# Mutating a minibinder against a PTS sugar transporter subunit IIA

The starting design was a helical minibinder of 92 residues, modelled against subunit IIA of a PTS sugar transporter from Spirochaetales. All structures and outcomes here were computed predictions, not laboratory measurements.

Target sequence: MTLLEAIDKSMIKVPLTAASGKEVVEELVSLYADREGLLPGRKDEIISLIMARESLGSTAMENGIAIPHAKIPGLSKPAVMIGVSRLPVPFGDSEHKGTKIFFLVLAPEENPTEHIQILASIAKLCSSSLFVRMLESAKSADDVYQLFFD

Starting design: MSDVTEEERRFMEEFFREAMEKYRERNPGVSEERRRFVEEFVRIILPDLEDDLEMMKVGFQAVEAFLEGDEELFRRLMERARELEEEARRRR

In silico complex, binder last:
């Protein structure tokens, strides 16, 4: 599965309402949990896995993007959630600059290859300062969605 | 915060340092800004890779090939990653 195949408008939140890194993760995982009909215990497990992964090494980048992610037991295909915050959110080691754009990625435990491909695709897009500025300027989930398909 | 052992952290840092040295050797004309972007992104993927040194090398090289636009090499490296993935599954 490619990044473009994983993009789903229902998995995009603009603007994020969260003010902390954990709250951003909770807000974005809630989109996935609602779509999949997950029980609260499964939702909490996913959030915990992402926060544990983040503690191993921050995924926040200098350009204001973070890529919180984790391998999820029992997941059959990857999922990508995207969030844009109006104000910088402290996230991991990037507390000085803050993060406005979040790509939250859920990966199957058995498919590290597919995970690598998705992460590399996000990196390639976000290496463009123009693309990053367009994400920051997005006013709605629809605006963000169209950046990937126009 | 993290429960990552000091041994695991030291191993990952040594791998990272060596990988970036080889990246610089393979890409001597790359701007410092590009190098810092690659370095930052590699730090994101290193904890995700298995403790298998071969998978970590292949994963790093695949990301590098993709970012630098070498699609043919990327495809070959991703195929190798799938082979390693299957081997790991059989050994568990």
């Amino acid at each position: 599965m490619t990044l473009l195949e994983a993009i789903d408008k229902s998995m995009i939140k603009v603007p994020l309402t969260a003010a902390s890194g954990k709250e951003v993760v909770e807000e974005l995982v809630s989109l996935y949990a609602d779509r999949e009909g997950l029980l609260p215990g499964r939702k909490d497990e996913i959030i915990s896995l992402i926060m544990a992964r983040e503690s191993l090494g921050s995924t926040a980048m200098e350009n204001g993007i973070a890529i919180p992610h984790a391998k999820i037991p029992g997941l059959s295909k990857p999922a990508v959630m995207i969030g844009v915050s109006r104000l910088p959110v402290p996230f991991g080691d990037s507390e000085h600059k803050g993060t406005k754009i979040f790509f939250l990625v859920l990966a199957p435990e058995e498919n590290p290859t597919e995970h690598i491909q998705i992460l590399a695709s996000i990196a390639k897009l976000c290496s463009s300062s123009l693309f990053v500025r367009m994400l920051e300027s997005a006013k709605s989930a629809d605006d963000v969605y169209q950046l990937f398909f126009d | 915060m993290s429960d990552v052992t000091e041994e695991e952290r030291r191993f990952m840092e040594e791998f990272f340092r060596e990988a970036m040295e080889k990246y610089r050797e393979r890409n001597p004309g790359v701007s410092e800004e590009r190098r810092r972007f690659v370095e930052e992104f590699v730090r994101i993927i290193l904890p995700d890779l298995e403790d298998d040194l071969e998978m970590m090398k292949v994963g790093f090289q695949a990301v590098e090939a993709f970012l630098e636009g070498d699609e043919e090499l990327f495809r070959r490296l991703m195929e190798r990653a799938r082979e390693l993935e299957e081997e790991a599954r059989r050994r568990r």

Binder helix 2 laid Phe37, Phe41 and Ile45 across a hydrophobic target patch that included Met61, Leu119 and Ala123, while its Asp48 met the target's Arg53 and His69. Helices 3 and 4 lined the target's helical stretch from Pro112 to Lys124. Each mutant was compared with the reference, the best design up to that point, initially the starting design.

## 1. L49F

Binder Leu49, in helix 2, packed against the target's Ile116. Replacing it with phenylalanine was predicted to be deleterious. The ring reached only that same residue, so it apparently added bulk without finding new surface.

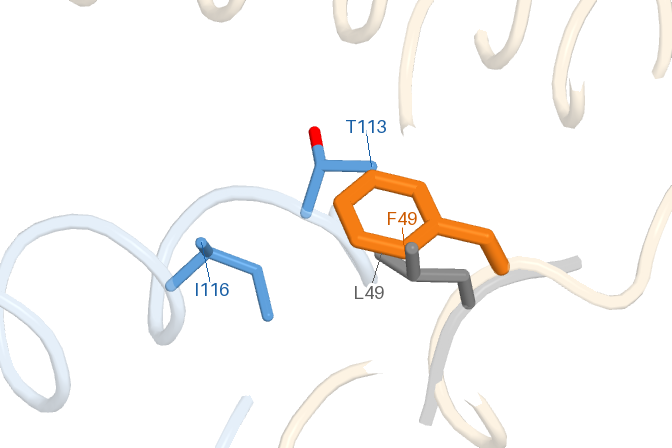
L49F beside target Thr113 and Ile116, with the old side chain gray, the new one orange and target residues blue. The close-ups each come from a single predicted structure, whose polar contacts are dashed; only those that persist from model to model count as bonds in the text.

## 2. A81F

Ala81, in binder helix 4, rested on target Thr113. Phenylalanine here brought a large predicted loss. The model could not place the new residue with confidence, perhaps because a ring needs far more room than a methyl group.

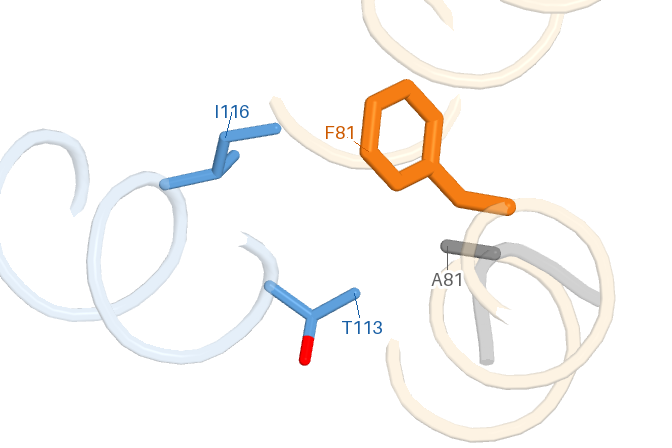
A81F with target Thr113 and Ile116.

## 3. P47A+F66H

In binder helix 2, Pro47 touched target Arg53. In helix 3, Phe66 lay against target Ala120, Ser121 and Lys124, with a backbone hydrogen bond to the lysine. The pair was predicted to be strongly beneficial and became the reference.

Ala47 only grazed Arg53, and His66 kept the old contacts except Ser121. Binder Met55 gained target Pro112 and Ile116, while binder Phe41 traded target Ala120 for Met61. Removing a proline may have relaxed helix 2, and histidine may suit a partly polar edge, but neither mutation was tested alone.

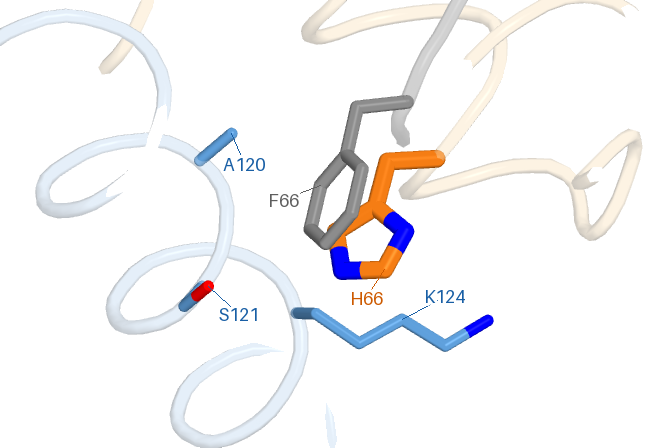
F66H with target Ala120, Ser121 and Lys124.

## 4. L49F

In the new reference, binder Leu49 still touched only target Ile116. This time phenylalanine gave a predicted gain, and it was carried forward. The ring now packed on target Pro112 and His115 as well, although helix 2 lost a few contacts elsewhere. The preceding pair had probably shifted the fit enough for the ring to use this surface, showing how a mutation can depend on its background.

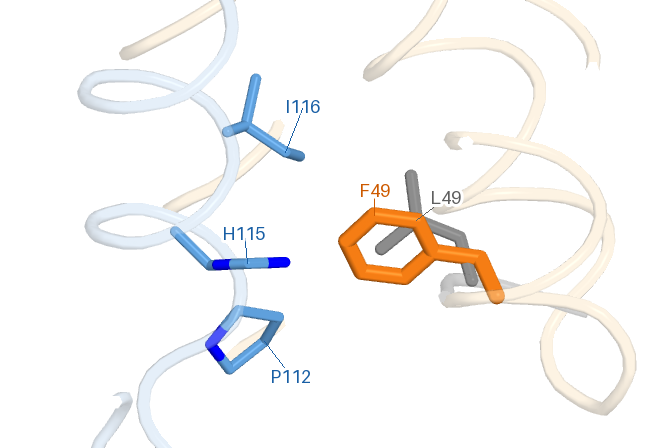
L49F with target Pro112, His115 and Ile116.

## 5. A81F

Binder Ala81 now both packed on target Thr113 and shared a backbone hydrogen bond with it. Phenylalanine was predicted to be deleterious. It reached target Pro112, Thr113 and Ile116, but that hydrogen bond disappeared, as did binder Met55's contact with Ile116. Both attempts suggested that this close approach suited a small residue.

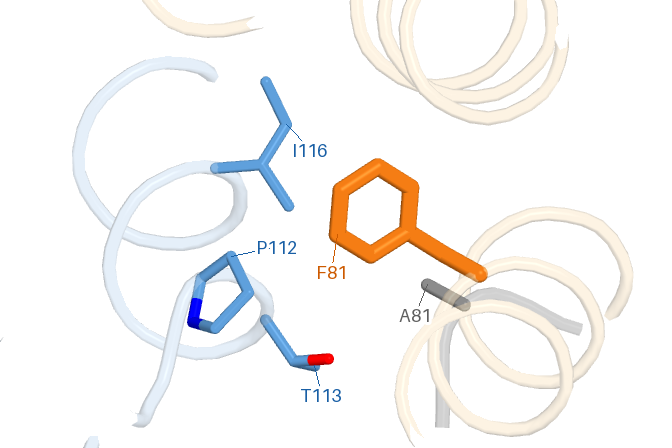
A81F with target Pro112, Thr113 and Ile116.

## 6. V42L

Val42, in binder helix 2, had no consistent contact with the target. Leucine was predicted to be beneficial, and this mutant became the reference. Leu42 also stayed off the target. Elsewhere, binder Arg34 gained hydrogen bonds to target Ser127 and binder Ile45 regained target Leu119, while salt bridges to target Lys124 and Glu110 were lost. The effect was presumably indirect, perhaps through internal packing or leucine's greater preference for helices.

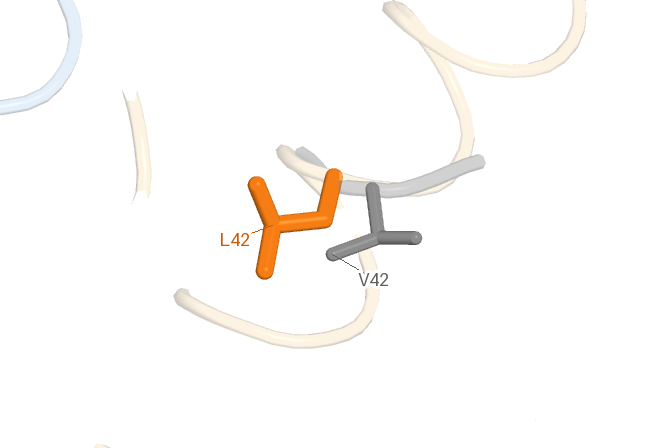
V42L, with no target residue near enough to be drawn.

## 7. F41V

Binder Phe41 covered the target's Met61, Ile67, Leu119, Ile122 and Ala123. Shrinking it to valine was predicted to be neutral, so the reference stayed. Val41 retained only Met61 and Ala123, and the contacts did not explain why giving up so much packing cost so little.

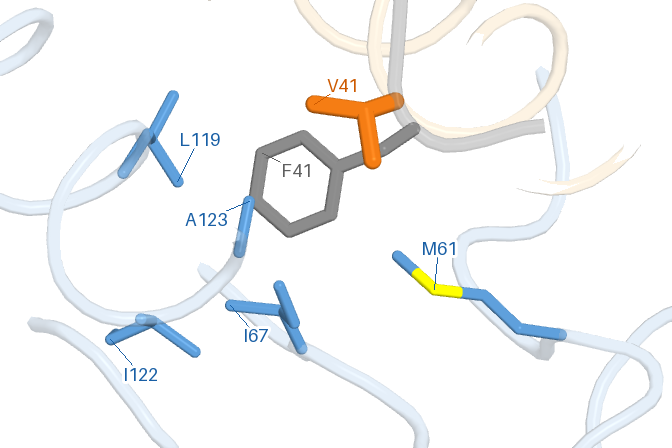
F41V with target Met61, Ile67, Leu119, Ile122 and Ala123.

## 8. R92Q

The binder's last residue, Arg92, just brushed target Glu110. Glutamine produced no clear predicted gain or loss. It made no lasting target contact, suggesting that the terminal charge had contributed little.

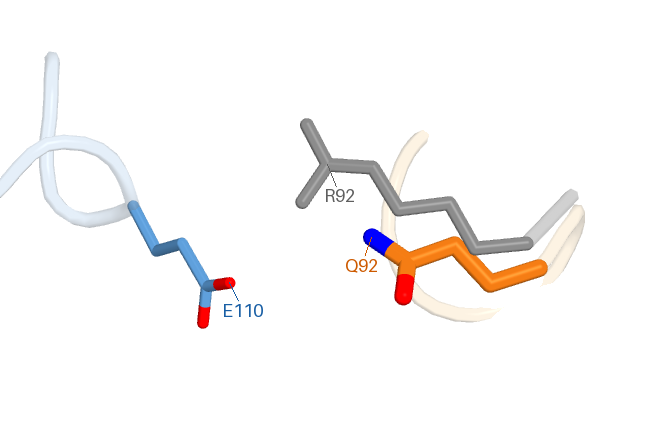
R92Q near target Glu110.

## 9. E40D+E85W

Glu40, in binder helix 2, packed on target Met61 and hydrogen-bonded to the backbone of Glu62, close to that residue's like charge. Glu85, in binder helix 4, touched target Asn111 and Pro112 and hydrogen-bonded to Thr113. A large predicted loss followed.

Asp40 kept the packing and the bond. Trp85 moved toward target Glu110 and lost the Thr113 bonds. Its bulk may have fitted this polar spot poorly, though the shorter acid at 40 could also have contributed.

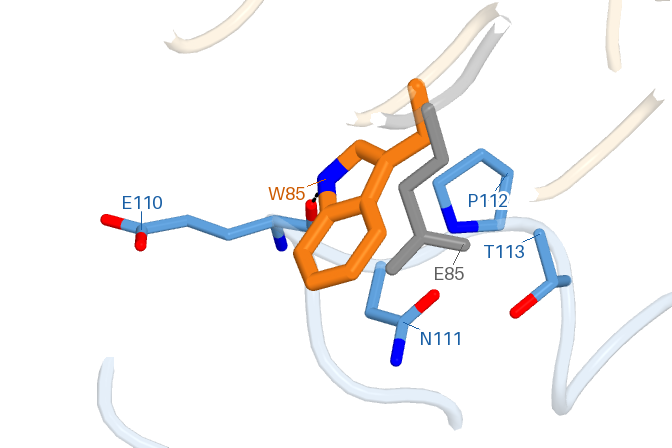
E85W with target Glu110, Asn111, Pro112 and Thr113.

## 10. F74S

Phe74, in binder helix 4, packed against target Gln117 and Ala120. Serine was predicted to be strongly deleterious. It made no stable target contact, and binder Phe41 also lost target Ile122. The large hydrophobic ring probably both covered the target helix and supported the binder's own packing.

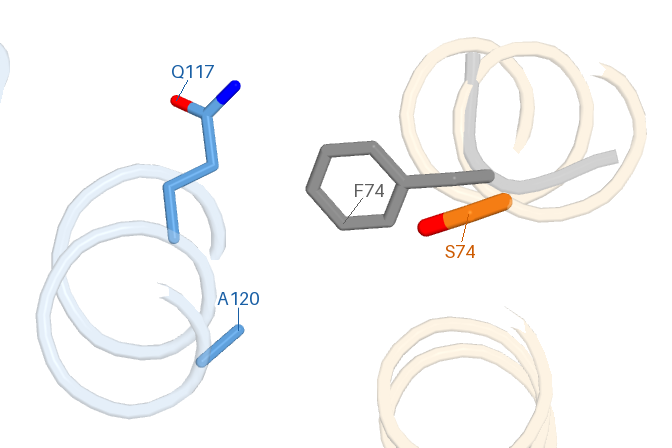
F74S with target Gln117 and Ala120.

## 11. E40S+L67Y

Binder Glu40 contacted target Met61 and Glu62, while Leu67, in binder helix 3, sat on target Ala123. Together the mutations gave a predicted loss. Ser40 kept only Met61. Tyr67 extended to target Ser127, which binder Arg34 and Phe37 no longer touched. Crowding by tyrosine was plausible, but its effect was not separated from serine's.

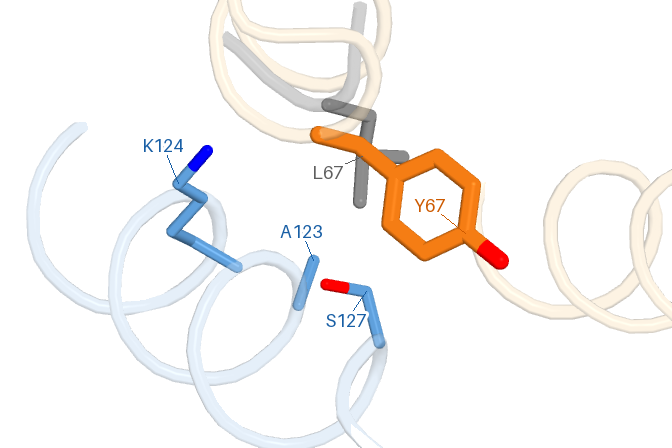
L67Y with target Ala123, Lys124 and Ser127.

## 12. E40V

Binder Glu40, with its Met61 packing and Glu62 backbone bond on the target, was next changed alone. The prediction for valine was neutral. Val40 kept Met61 and shed both the bond and the nearby like charge, effects that may have cancelled.

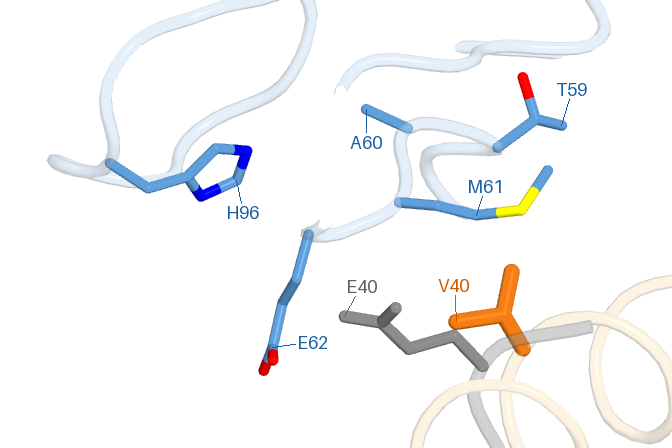
E40V with target Thr59, Met61, Glu62 and His96.

## 13. R89K

Arg89, in binder helix 4, hydrogen-bonded to target Asn111 and the Glu110 backbone. Lysine left the predicted outcome essentially unchanged. It lost both bonds and only skimmed Glu110, so these peripheral bonds seemed dispensable.

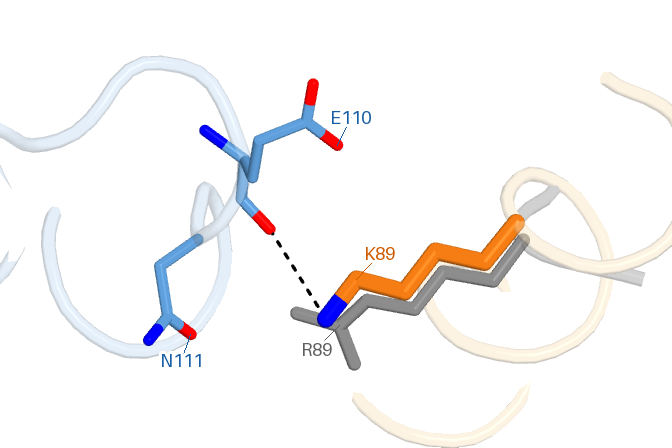
R89K with target Glu110 and Asn111.

## 14. E40I+D48N

Binder Glu40 lay at target Met61 and Glu62. Binder Asp48 formed a salt bridge with target Arg53, hydrogen bonds with His69 and His115, and a backbone bond with Lys71. The combination was predicted to be strongly deleterious.

Ile40 packed on target Thr59 and Met61 without the Glu62 bond. Asn48 kept the histidine and lysine bonds but lost the salt bridge. Either mutation, or their interplay, could have been responsible.

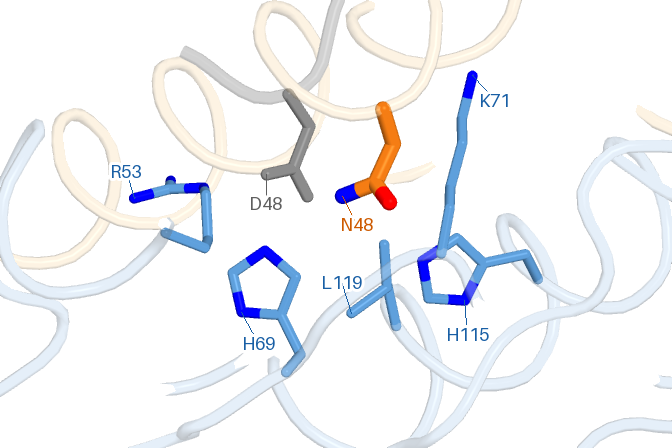
D48N with target Arg53, His69, Lys71 and His115.

## 15. F37L

Binder Phe37 spanned target Met61, Ala123, Cys126 and Ser127. Leucine proved neutral in the prediction. It held only Cys126 and Ser127, so a smaller hydrophobic side chain appeared sufficient.

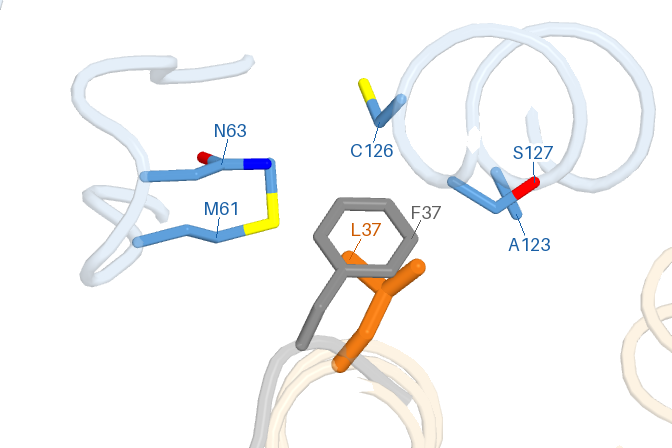
F37L with target Met61, Ala123, Cys126 and Ser127.

## 16. D48V

Binder Asp48, which bonded to target Arg53, His69, Lys71 and His115, was now mutated alone. Valine was predicted to be neutral. It kept the Lys71 backbone bond and packed on target His69 and Leu119, while binder Asp51 gained a salt bridge to Lys71. These contacts may have compensated, and losing the Arg53 bridge seemed insufficient to explain mutant 14.

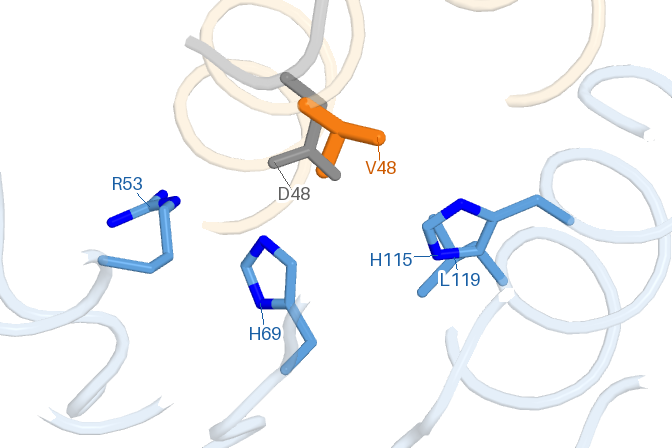
D48V with target Arg53, His69, His115 and Leu119.

## 17. V63S

Val63, in binder helix 3, touched target Ala120. With serine there was neither a predicted gain nor a loss. Ser63 made only glancing contact with target Ile116 and Ala120. Binder Phe41 picked up Ala120 as Phe74 left it, possibly offsetting the change.

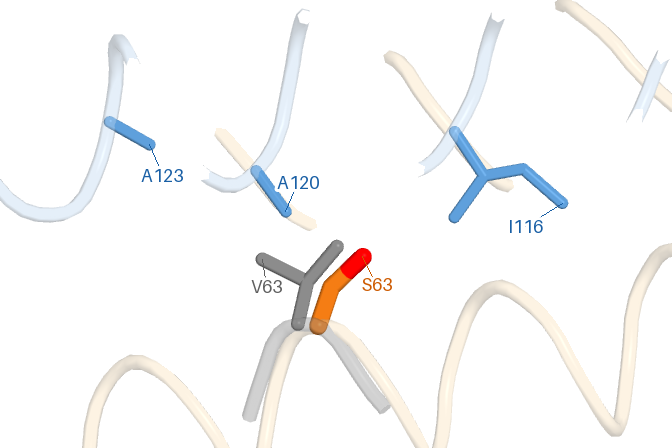
V63S with target Ile116, Ala120 and Ala123.

## 18. D48S+E85K

Binder Asp48 sat among target Arg53, His69, Lys71 and His115, and binder Glu85 lay against target Asn111, Pro112 and Thr113. This pair was predicted to be neutral. Ser48 hydrogen-bonded to Arg53 and His69, Lys85 bonded to Asn111, and binder Asp51 again bridged to target Lys71. Alternative polar contacts apparently stood in for both acids.

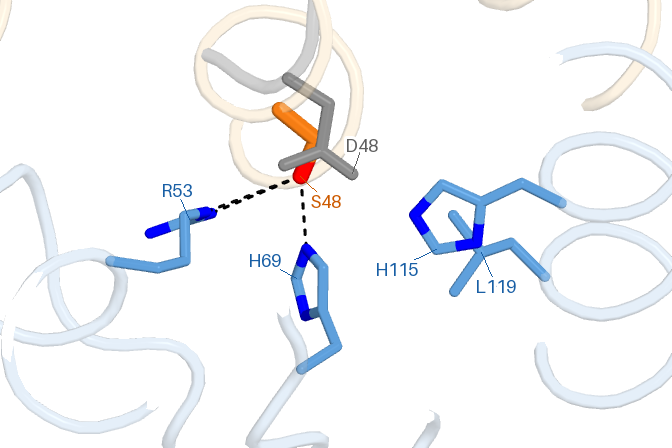
D48S with target Arg53, His69, His115 and Leu119.

## What the target wants from a binder

The best design was mutant 6, carrying V42L+P47A+L49F+F66H. It showed a large predicted gain over the start and a confidently modelled interface.

Final design: MSDVTEEERRFMEEFFREAMEKYRERNPGVSEERRRFVEEFLRIILADFEDDLEMMKVGFQAVEAHLEGDEELFRRLMERARELEEEARRRR

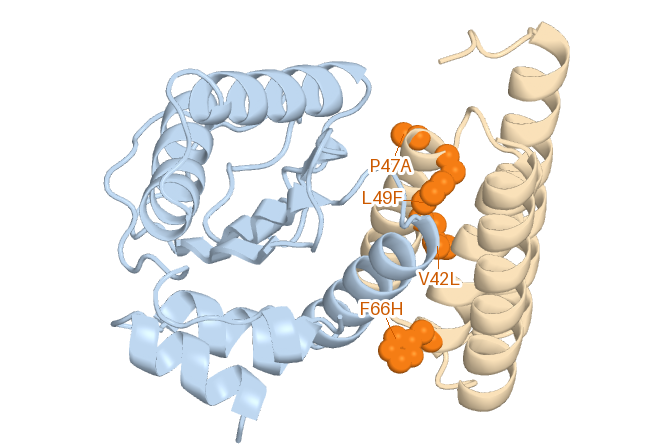
The final complex, with the target pale blue, the binder pale orange and the mutated side chains as orange spheres.

The predictions favored hydrophobic cover along the target helix. Binder Phe74 over target Gln117 and Ala120 was the clearest case for a large nonpolar side chain. Phe49 suited target Pro112, His115 and Ile116, but only after Ala47 and His66 had arrived together. Binder positions 37 and 41 carried the patch around target Met61 and Ala123, and each accepted a smaller hydrophobic residue. Leu42 helped without touching the target.

The polar contacts were more forgiving. Binder positions 40, 48, 89 and 92 each tolerated a substitution, and no particular salt bridge emerged as essential.

The predictions favored keeping binder position 81 small against target Thr113, and disfavored serine at 74. They also argued against E40D+E85W, E40S+L67Y and E40I+D48N, although those losses could be assigned only to the pairs.